Tuning a minibinder against an Acetobacter DUF5710 protein

The target was a DUF5710 domain-containing protein from Acetobacter pasteurianus, or possibly one domain of it.

Target sequence: MCEKQNLIEQKIIANVLVDNKKILFYLDLFSERCFSTDLHNDIAEIIYKKILSKELADPINLIEDFKRLETLKNNGGTKYIAEILLSIKDDYMNKLDIKYPSIENLKRIYLSVPYNEKDIVKYLGAKWDGYAKIWYVPSNVDPNLFSRWFTITEDKTNKS

Starting binder sequence: MKERFLILLELGNGEADMEIAEAEDFNDELVTRALEFAKKEQDELRKNGEDSKIIVQIYRIKKGKLEIMAIFISEDGDEFKELN

Computed backbone of the complex, before any changes:
């Protein structure tokens, strides 16, 4: 329940940050500190004061005010502002007819590839993880092309 | 005349990050800077043994509105791919 309220408030703050005119739909929240947490009220106050000064309250114009805000420093700093902005990412992409990819859909399937077969898997679209020293199938490539290189945890003898 | 851009990261460990950049326009130099920022964050995830997948978004900020300029995805390493 608290997490749902927190997300709703993040979306409200994000919507005003990306379109300041939307503050009119939420004026009491911004002007009277009616968000559920001091963190959100402090962020909202910075936004509200900038708008009252007839200045644009966007992430760039507010970045220095956010950096000075102690409650925000204690809760991730500007990374929390990024989290707020990401809370409405689907709304942006829907307006542009672009479907925002889910980070969970970017999965990686690791392969056991003998050195003399590396050119084959590269041709099929596999990539080399230089840090982990292992080949993998990126999320945009059909993993069924690589079945003979899957790890032993996918035992083919189960297909009876 | 320089414009201002927001680089927004969605990280594989569930975290987010952002950076603000100035450039004459949306160009290859800005994209390179954004991908270098993302690569640095990706390397930190790998160093910590975390999921290092990243989505990178570049927005132009003008008159208080965000205009999406590009989205990139990386599974690992230096191989970012642009989404259309």

All structures and binding outcomes here were predicted by computer, and none was measured.

Trial 1 was Gly64→Glu, in a binder loop where the glycine lay at the fringe of target Leu17, Val18, Asp19, Leu56 and Asp58. The predicted effect was negative, and the model could not place the variant reliably. In this sequence context, a new acid may have sat poorly near the target's aspartates, or the turn may have benefited from glycine's flexibility.

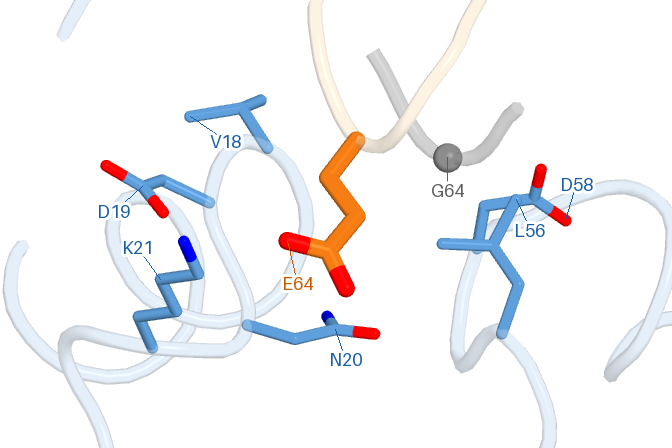
Gly64→Glu near target Val18, Asp19, Leu56 and Asp58, with the old side chain in gray, the new one in orange and target residues in blue. Here and below, any dashes link polar atoms that lie close in one sampled model; some don't hold up in repeat predictions, and the text doesn't count them.

Trial 2 made the swap Glu10→Lys in the binder's first strand. The glutamate formed a salt bridge with target Lys89, hydrogen-bonded to Tyr100, and rested against Leu86 and that tyrosine. The variant was predicted to bind more weakly and had no dependable docked structure. Lysine could not replace the carboxylate as a hydrogen-bond acceptor, and it probably put a positive charge beside target Lys89.

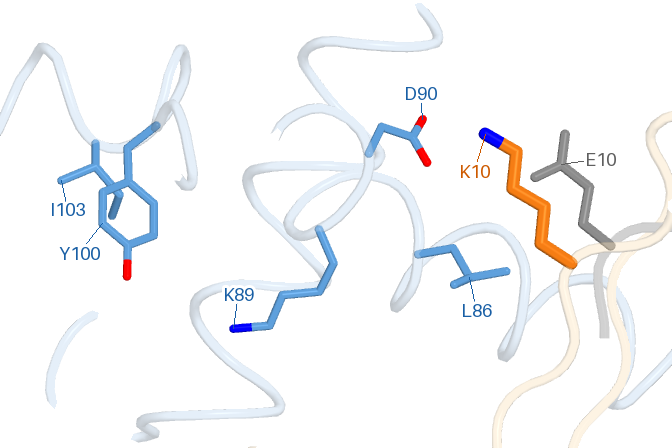
Glu10→Lys with target Leu86, Lys89, Tyr100 and Ile103.

In trial 3, Ile71→Glu changed a fourth-strand residue that leaned on target Met93. The calculation disfavored it and left the binding mode uncertain. A charged group is costly to shield from water, so it was likely a poor partner for this greasy patch.

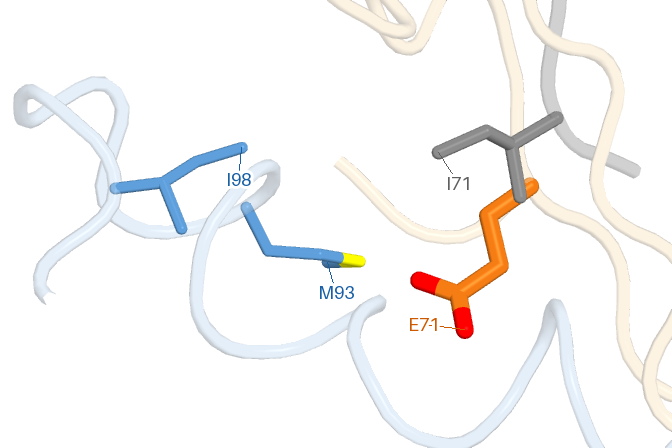
Ile71→Glu beside target Met93 and Ile98.

Trial 4 returned to the binder's partner for target Lys89 and Tyr100 with Glu10→Met. This was predicted to be deleterious, again without a trustworthy arrangement of the two chains. Methionine is roughly glutamate's size and uncharged, so charge repulsion could not explain both results at this position. The simpler inference was that the carboxylate itself mattered.

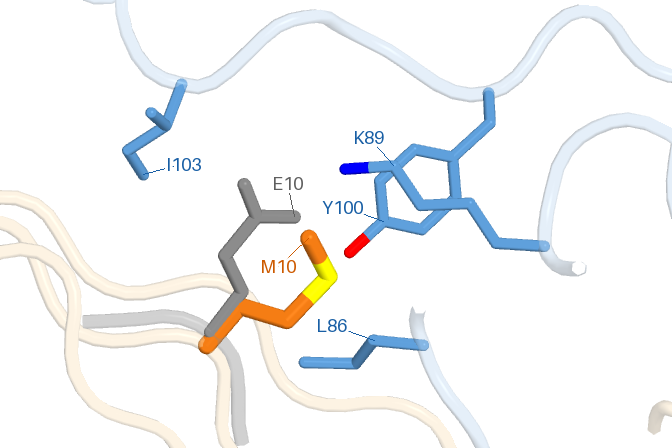
Glu10→Met, overlaid on the parent complex, with target Leu86, Lys89, Tyr100 and Ile103.

Trial 5 tried Ile71→Leu at the binder position facing target Met93. It was predicted to be neutral and was not kept. The leucine settled against target Tyr100 instead. Elsewhere, binder Asp78 gained a hydrogen bond to target Tyr136, while binder Ile73 lost touch with target Pro101. Taken with the glutamate result, this suggested that position 71 needed hydrophobic character more than an exact shape.

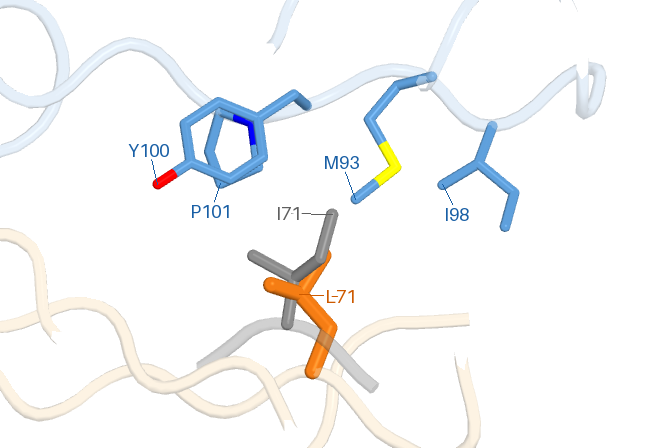
Ile71→Leu among target Met93, Ile98, Tyr100 and Pro101.

Trial 6, Lys65→Gly, removed a fourth-strand side chain that only grazed target Val18 and Asp19. By the model, the variant was less likely to bind, and no clear complex emerged. The lysine may have offered some attraction to target Asp19. Glycine is also a poor strand former, and a second one next to binder Gly64 could have loosened the turn.

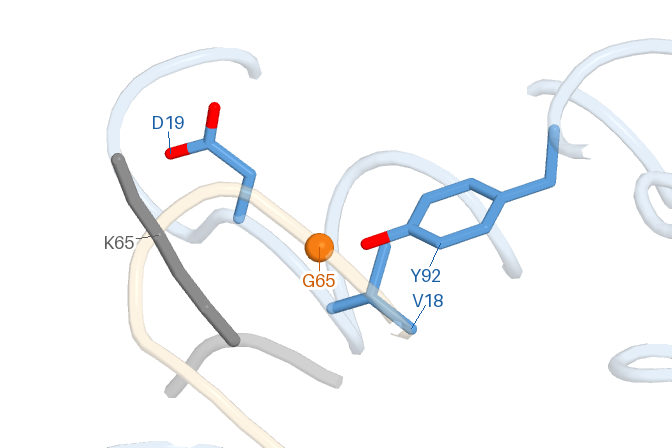
Lys65→Gly near target Val18, Asp19 and Tyr92.

Trial 7 was Glu41→Asn in the binder's helix, at a position with no persistent contact to the target. The predicted effect was positive, and this variant became the parent sequence. The asparagine made no lasting contact either, and binder Ile73 slipped off target Pro101. The contacts did not explain the gain.

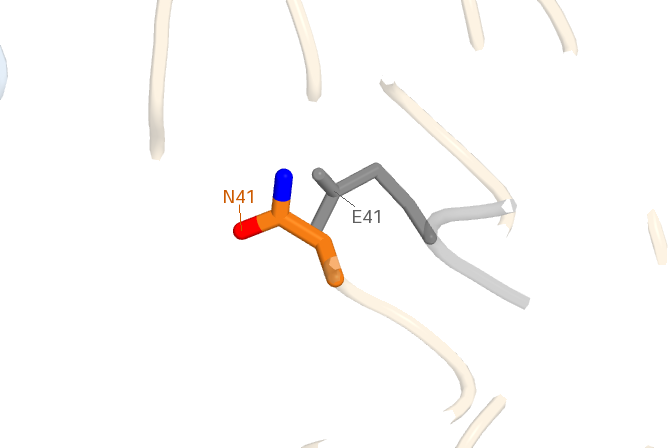
Glu41→Asn, with no target residue near enough to draw.

Trial 8 combined Asp17→Glu and Leu66→Tyr. The aspartate, in the binder's second strand, lay against target Lys79. The leucine, in the fourth, touched target Val18 and made a backbone hydrogen bond to target Tyr92. The pair was strongly disfavored by the calculation, which found no convincing way to dock it. Both swaps enlarged interface side chains, so crowding was plausible, but this trial could not separate their effects.

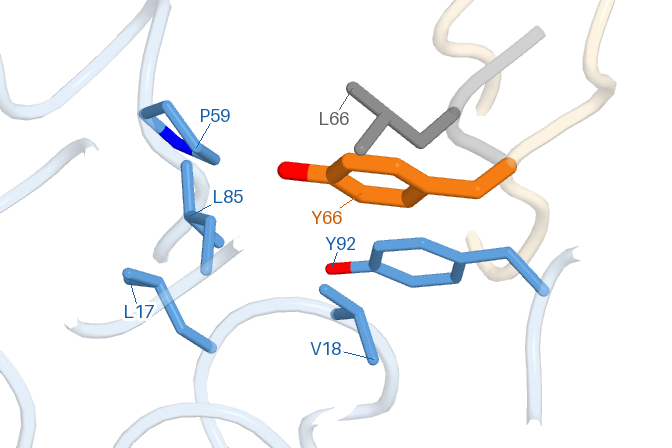
Leu66→Tyr with target Leu17, Val18, Pro59, Leu85 and Tyr92.

Trial 9 paired Phe5→Tyr with Asp76→Leu. The first-strand phenylalanine just brushed target Ile60, and the loop aspartate had glancing contact with target Arg108 and Tyr110. Predicted binding was essentially unchanged, and the parent sequence stayed. Tyr5 remained marginal, while Leu76 lay against target Tyr136 and hydrogen-bonded to it through the backbone. The binder shifted, losing the contact between its Ile55 and target Leu106 and the backbone hydrogen bond from its Glu75 to target Arg108. These gains and losses may have canceled.

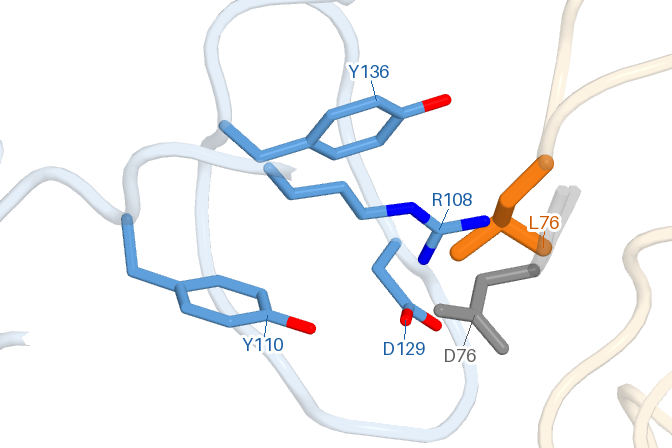
Asp76→Leu near target Arg108, Tyr110, Asp129 and Tyr136.

Trial 10 tested Asp17→Glu alone, at the binder position resting on target Lys79. The variant was predicted to bind much more weakly, with no reliable placement on the target. The charge was the same, so the extra methylene presumably spoiled the fit or the local strand geometry. This swap was enough to account for trial 8, which left the effect of Tyr66 unknown.

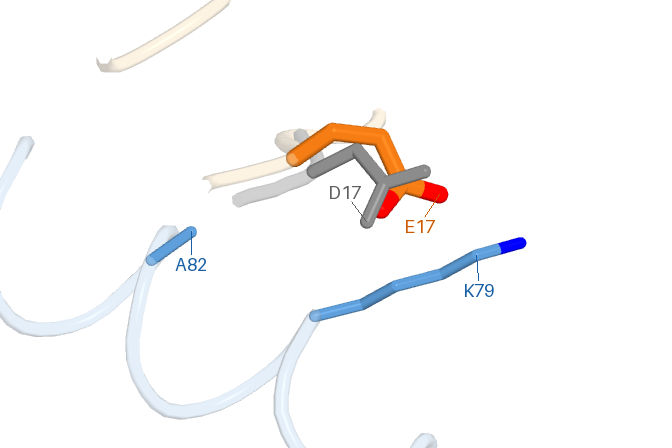
Asp17→Glu beside target Lys79 and Ala82.

Trial 11 introduced Lys62→Ile in the binder's third strand, where the lysine had no regular partner on the target. It was predicted to be highly beneficial and was carried forward with Asn41. The isoleucine also stayed clear of the target, but its neighbors engaged: binder Ile61 met target Leu56, binder Lys65 formed a salt bridge with target Asp19, and binder Leu66 reached target Pro59. Hydrogen bonds from binder Arg4 to target Asn61 and from the binder Glu75 backbone to target Arg108 were lost. Beta-branched residues favor strands, so isoleucine may have steadied this hairpin and positioned the residues around it.

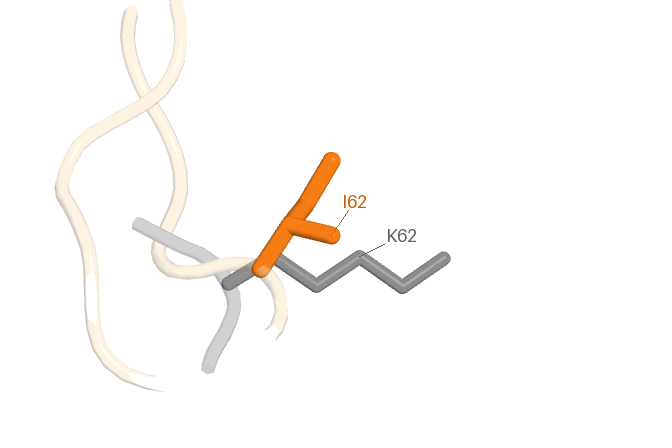
Lys62→Ile, with no target residue within drawing range.

Trial 12 revisited Gly64→Glu, now together with Glu67→Val. In this parent sequence the glycine only skimmed target Leu56, and the fourth-strand glutamate only skimmed target Tyr92. The double variant was predicted to bind more tightly, and both swaps were kept. The new side chains were just as peripheral, and binder Gln57 stopped pressing against target Tyr100, so the contacts offered no explanation. Valine could have firmed up the strand, and the pair moved a negative charge without adding one. Neither swap could be credited alone, but the contrast with trial 1 suggested that tolerance for Glu64 depended on the surrounding binder sequence.

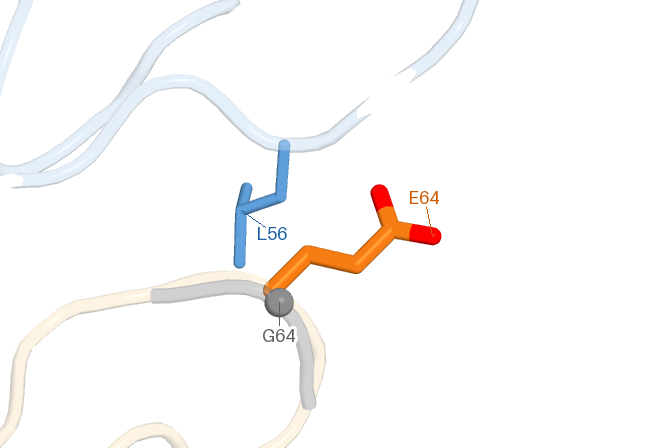
Gly64→Glu near target Leu56, with the earlier binder overlaid on the variant complex.

Trial 13 was Ser52→Ala, in a binder loop that lightly touched target Leu106. The calculation was indifferent to it, and it was dropped. The alanine had no consistent contact. Binder Lys53 gained hydrogen bonds to the backbone of target Ile103 and Leu106, and binder Ile55 reached that leucine, while binder Glu10 lost its packing against target Tyr100. The serine hydroxyl appeared dispensable.

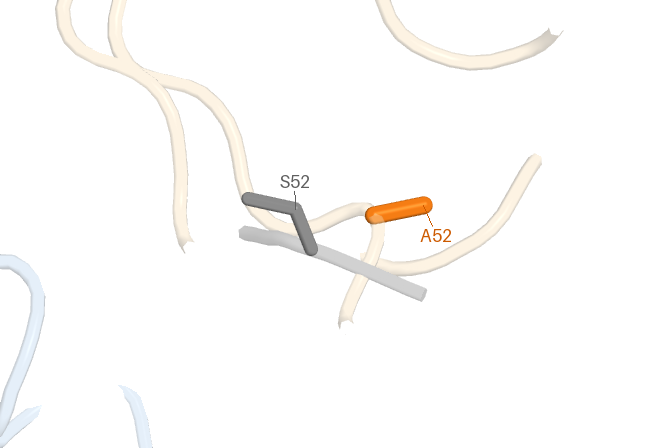
Ser52→Ala, with the earlier binder overlaid on the variant complex and no target residue close enough to show.

In trial 14, Leu8→Phe altered a first-strand residue nestled against Ala82, Leu85 and Leu86 on a target helix. The predicted effect was strongly negative, and the model lost any firm sense of where the binder sat. Leucine probably already filled the space over this helix, leaving no room for a larger, rigid ring.

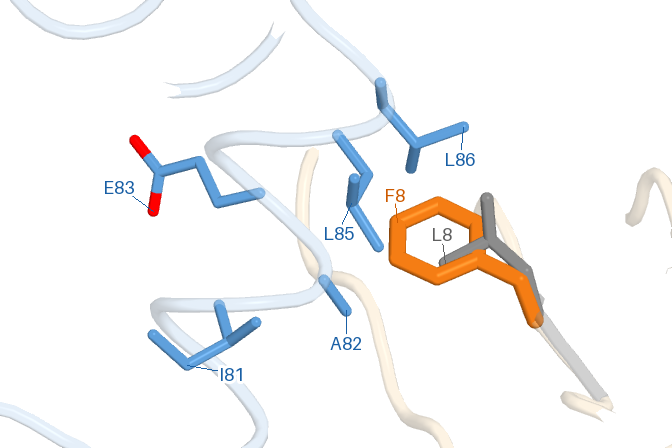
Leu8→Phe, overlaid on the parent complex, against target Ile81, Ala82, Glu83, Leu85 and Leu86.

Trial 15 made the swap Arg60→His in the binder's third strand, where the arginine had only slight contact with target Ile60. By the model, this variant was far less likely to bind. The histidine made no stable contact, and the binder moved. Its Arg4 gained a hydrogen bond to target Asn61, but its Glu10 lost the hydrogen bond to target Tyr100 and the packing against Tyr100 and Ile103. The arginine may have supported the binder's sheet in a way that kept Glu10 in place.

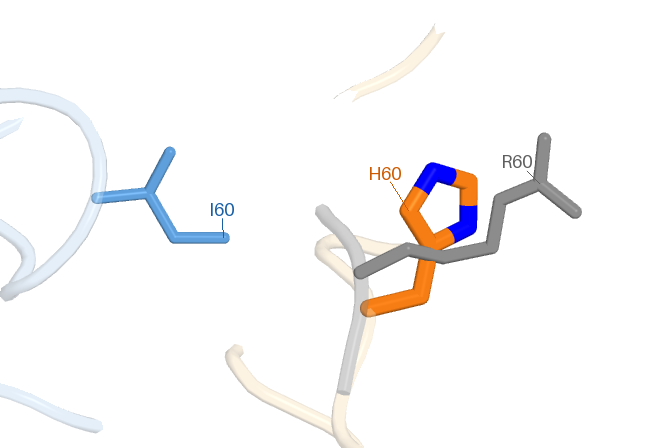
Binder Arg60→His near target Ile60.

Trial 16, Ile54→Val, trimmed a third-strand residue at the edge of target Ile103. The calculation disfavored the swap. The valine made no sustained contact, the binder shifted, and its Glu10 again came away from target Tyr100 and Ile103, hydrogen bond included. Removing a methyl group may have changed the binder's internal packing enough to disturb that site.

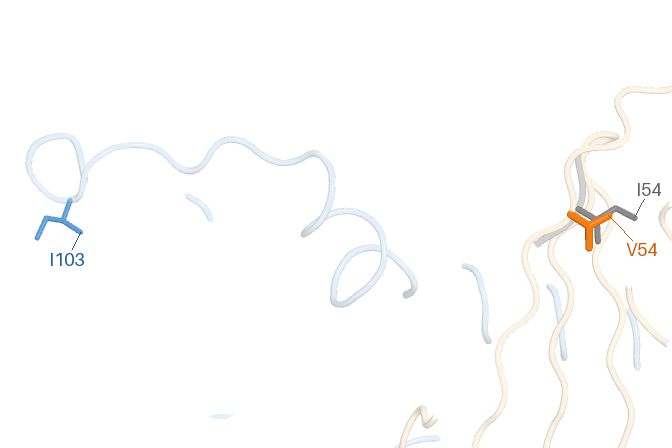
Ile54→Val near target Ile103.

Trial 17 tried Arg4→Lys in the binder's first strand. The arginine lay against target Ile60, hydrogen-bonded to its backbone and formed a salt bridge with target Glu64. The swap was predicted to be neutral and was not adopted. Lysine kept only the packing against Ile60. Farther away, binder Asp51 gained packing and a hydrogen bond with target Tyr136, binder Arg46 approached the like-charged target Lys127, and binder Glu10 no longer rested on target Tyr100. The arginine's polar contacts were apparently either minor or compensated.

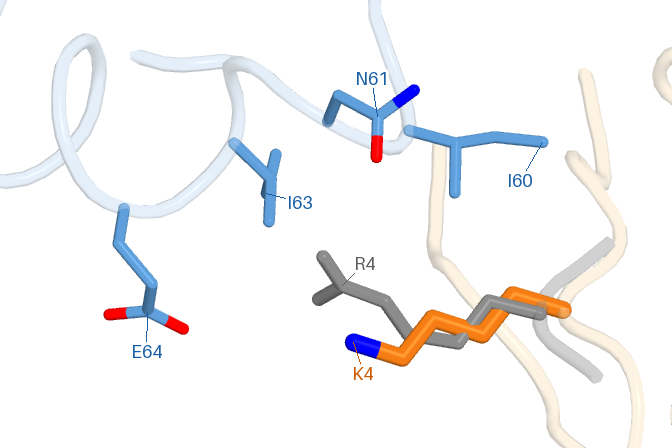
Arg4→Lys with target Ile60, Asn61, Ile63 and Glu64.

Trial 18 was Ile73→Val, at a fourth-strand position sitting on target Pro101. The model saw little difference in binding, so the parent sequence was retained. Valine touched both Pro101 and Leu106 of the target. Binder Lys53 gained a hydrogen bond to the target Leu106 backbone, binder Gln57 met target Tyr100, and binder Glu75 met target Lys107. Either beta-branched hydrophobe seemed adequate here.

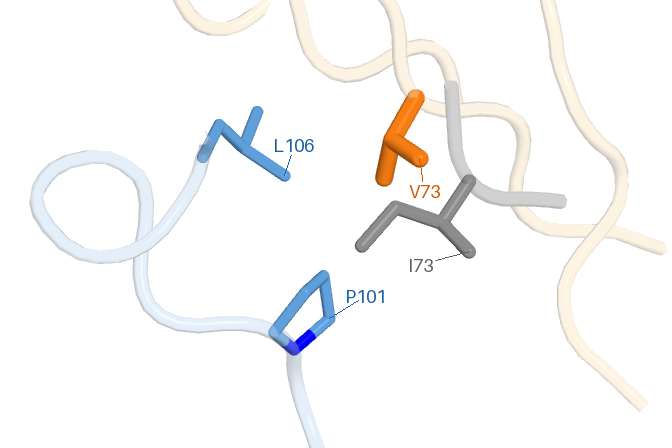
Ile73→Val beside target Pro101 and Leu106.

The best design overall came from trial 12 and carried Glu41→Asn, Lys62→Ile, Gly64→Glu and Glu67→Val. It was predicted to bind much more tightly than the starting binder, with a confidently modeled interface.

Final binder sequence: MKERFLILLELGNGEADMEIAEAEDFNDELVTRALEFAKKNQDELRKNGEDSKIIVQIYRIIKEKLVIMAIFISEDGDEFKELN

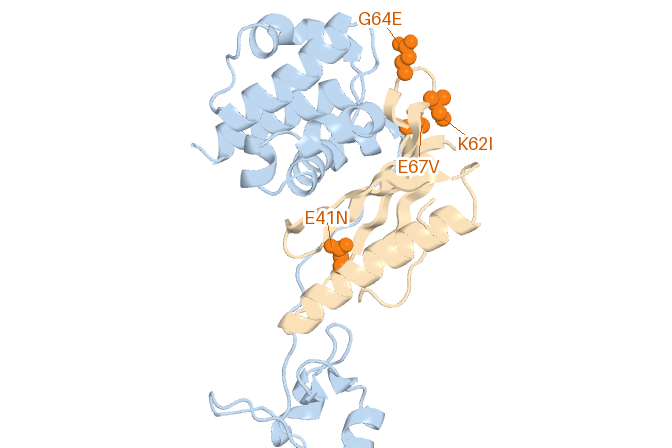
The whole final complex, with the target in pale blue, the binder in pale orange and side chains that differ from the start as orange spheres.

For this target, the predictions favored a binder sheet with a largely hydrophobic face and a few well-placed charges. Binder Leu8, Ala16 and Met18 covered the target helix around Ala82, where leucine was much preferred to phenylalanine at position 8. Binder Leu6, Ile20 and Ile61 surrounded target Ile60, and binder Tyr59, Leu66 and Ile68 covered the patch around target Val18, Tyr92 and Met93, though most of these were never varied. Binder Ile55, Ile71 and Ile73 met the target's Tyr100 and Pro101 loop. There the calculation accepted leucine at 71 and valine at 73, but disfavored an acid at 71.

Among the binder's polar residues, the predictions favored glutamate at 10 for target Lys89 and Tyr100, the shorter aspartate at 17 against target Lys79, and lysine over glycine at 65 beside target Asp19. Arginine and lysine both served at 4. They also favored keeping Ile54 and Arg60, whose replacement shifted the binder and pulled Glu10 away from target Tyr100. The predicted gains all came from positions with little or no target contact, most notably the strand-friendly Ile62, which suggested preserving the central contacts and looking for improvement in the scaffold that holds them.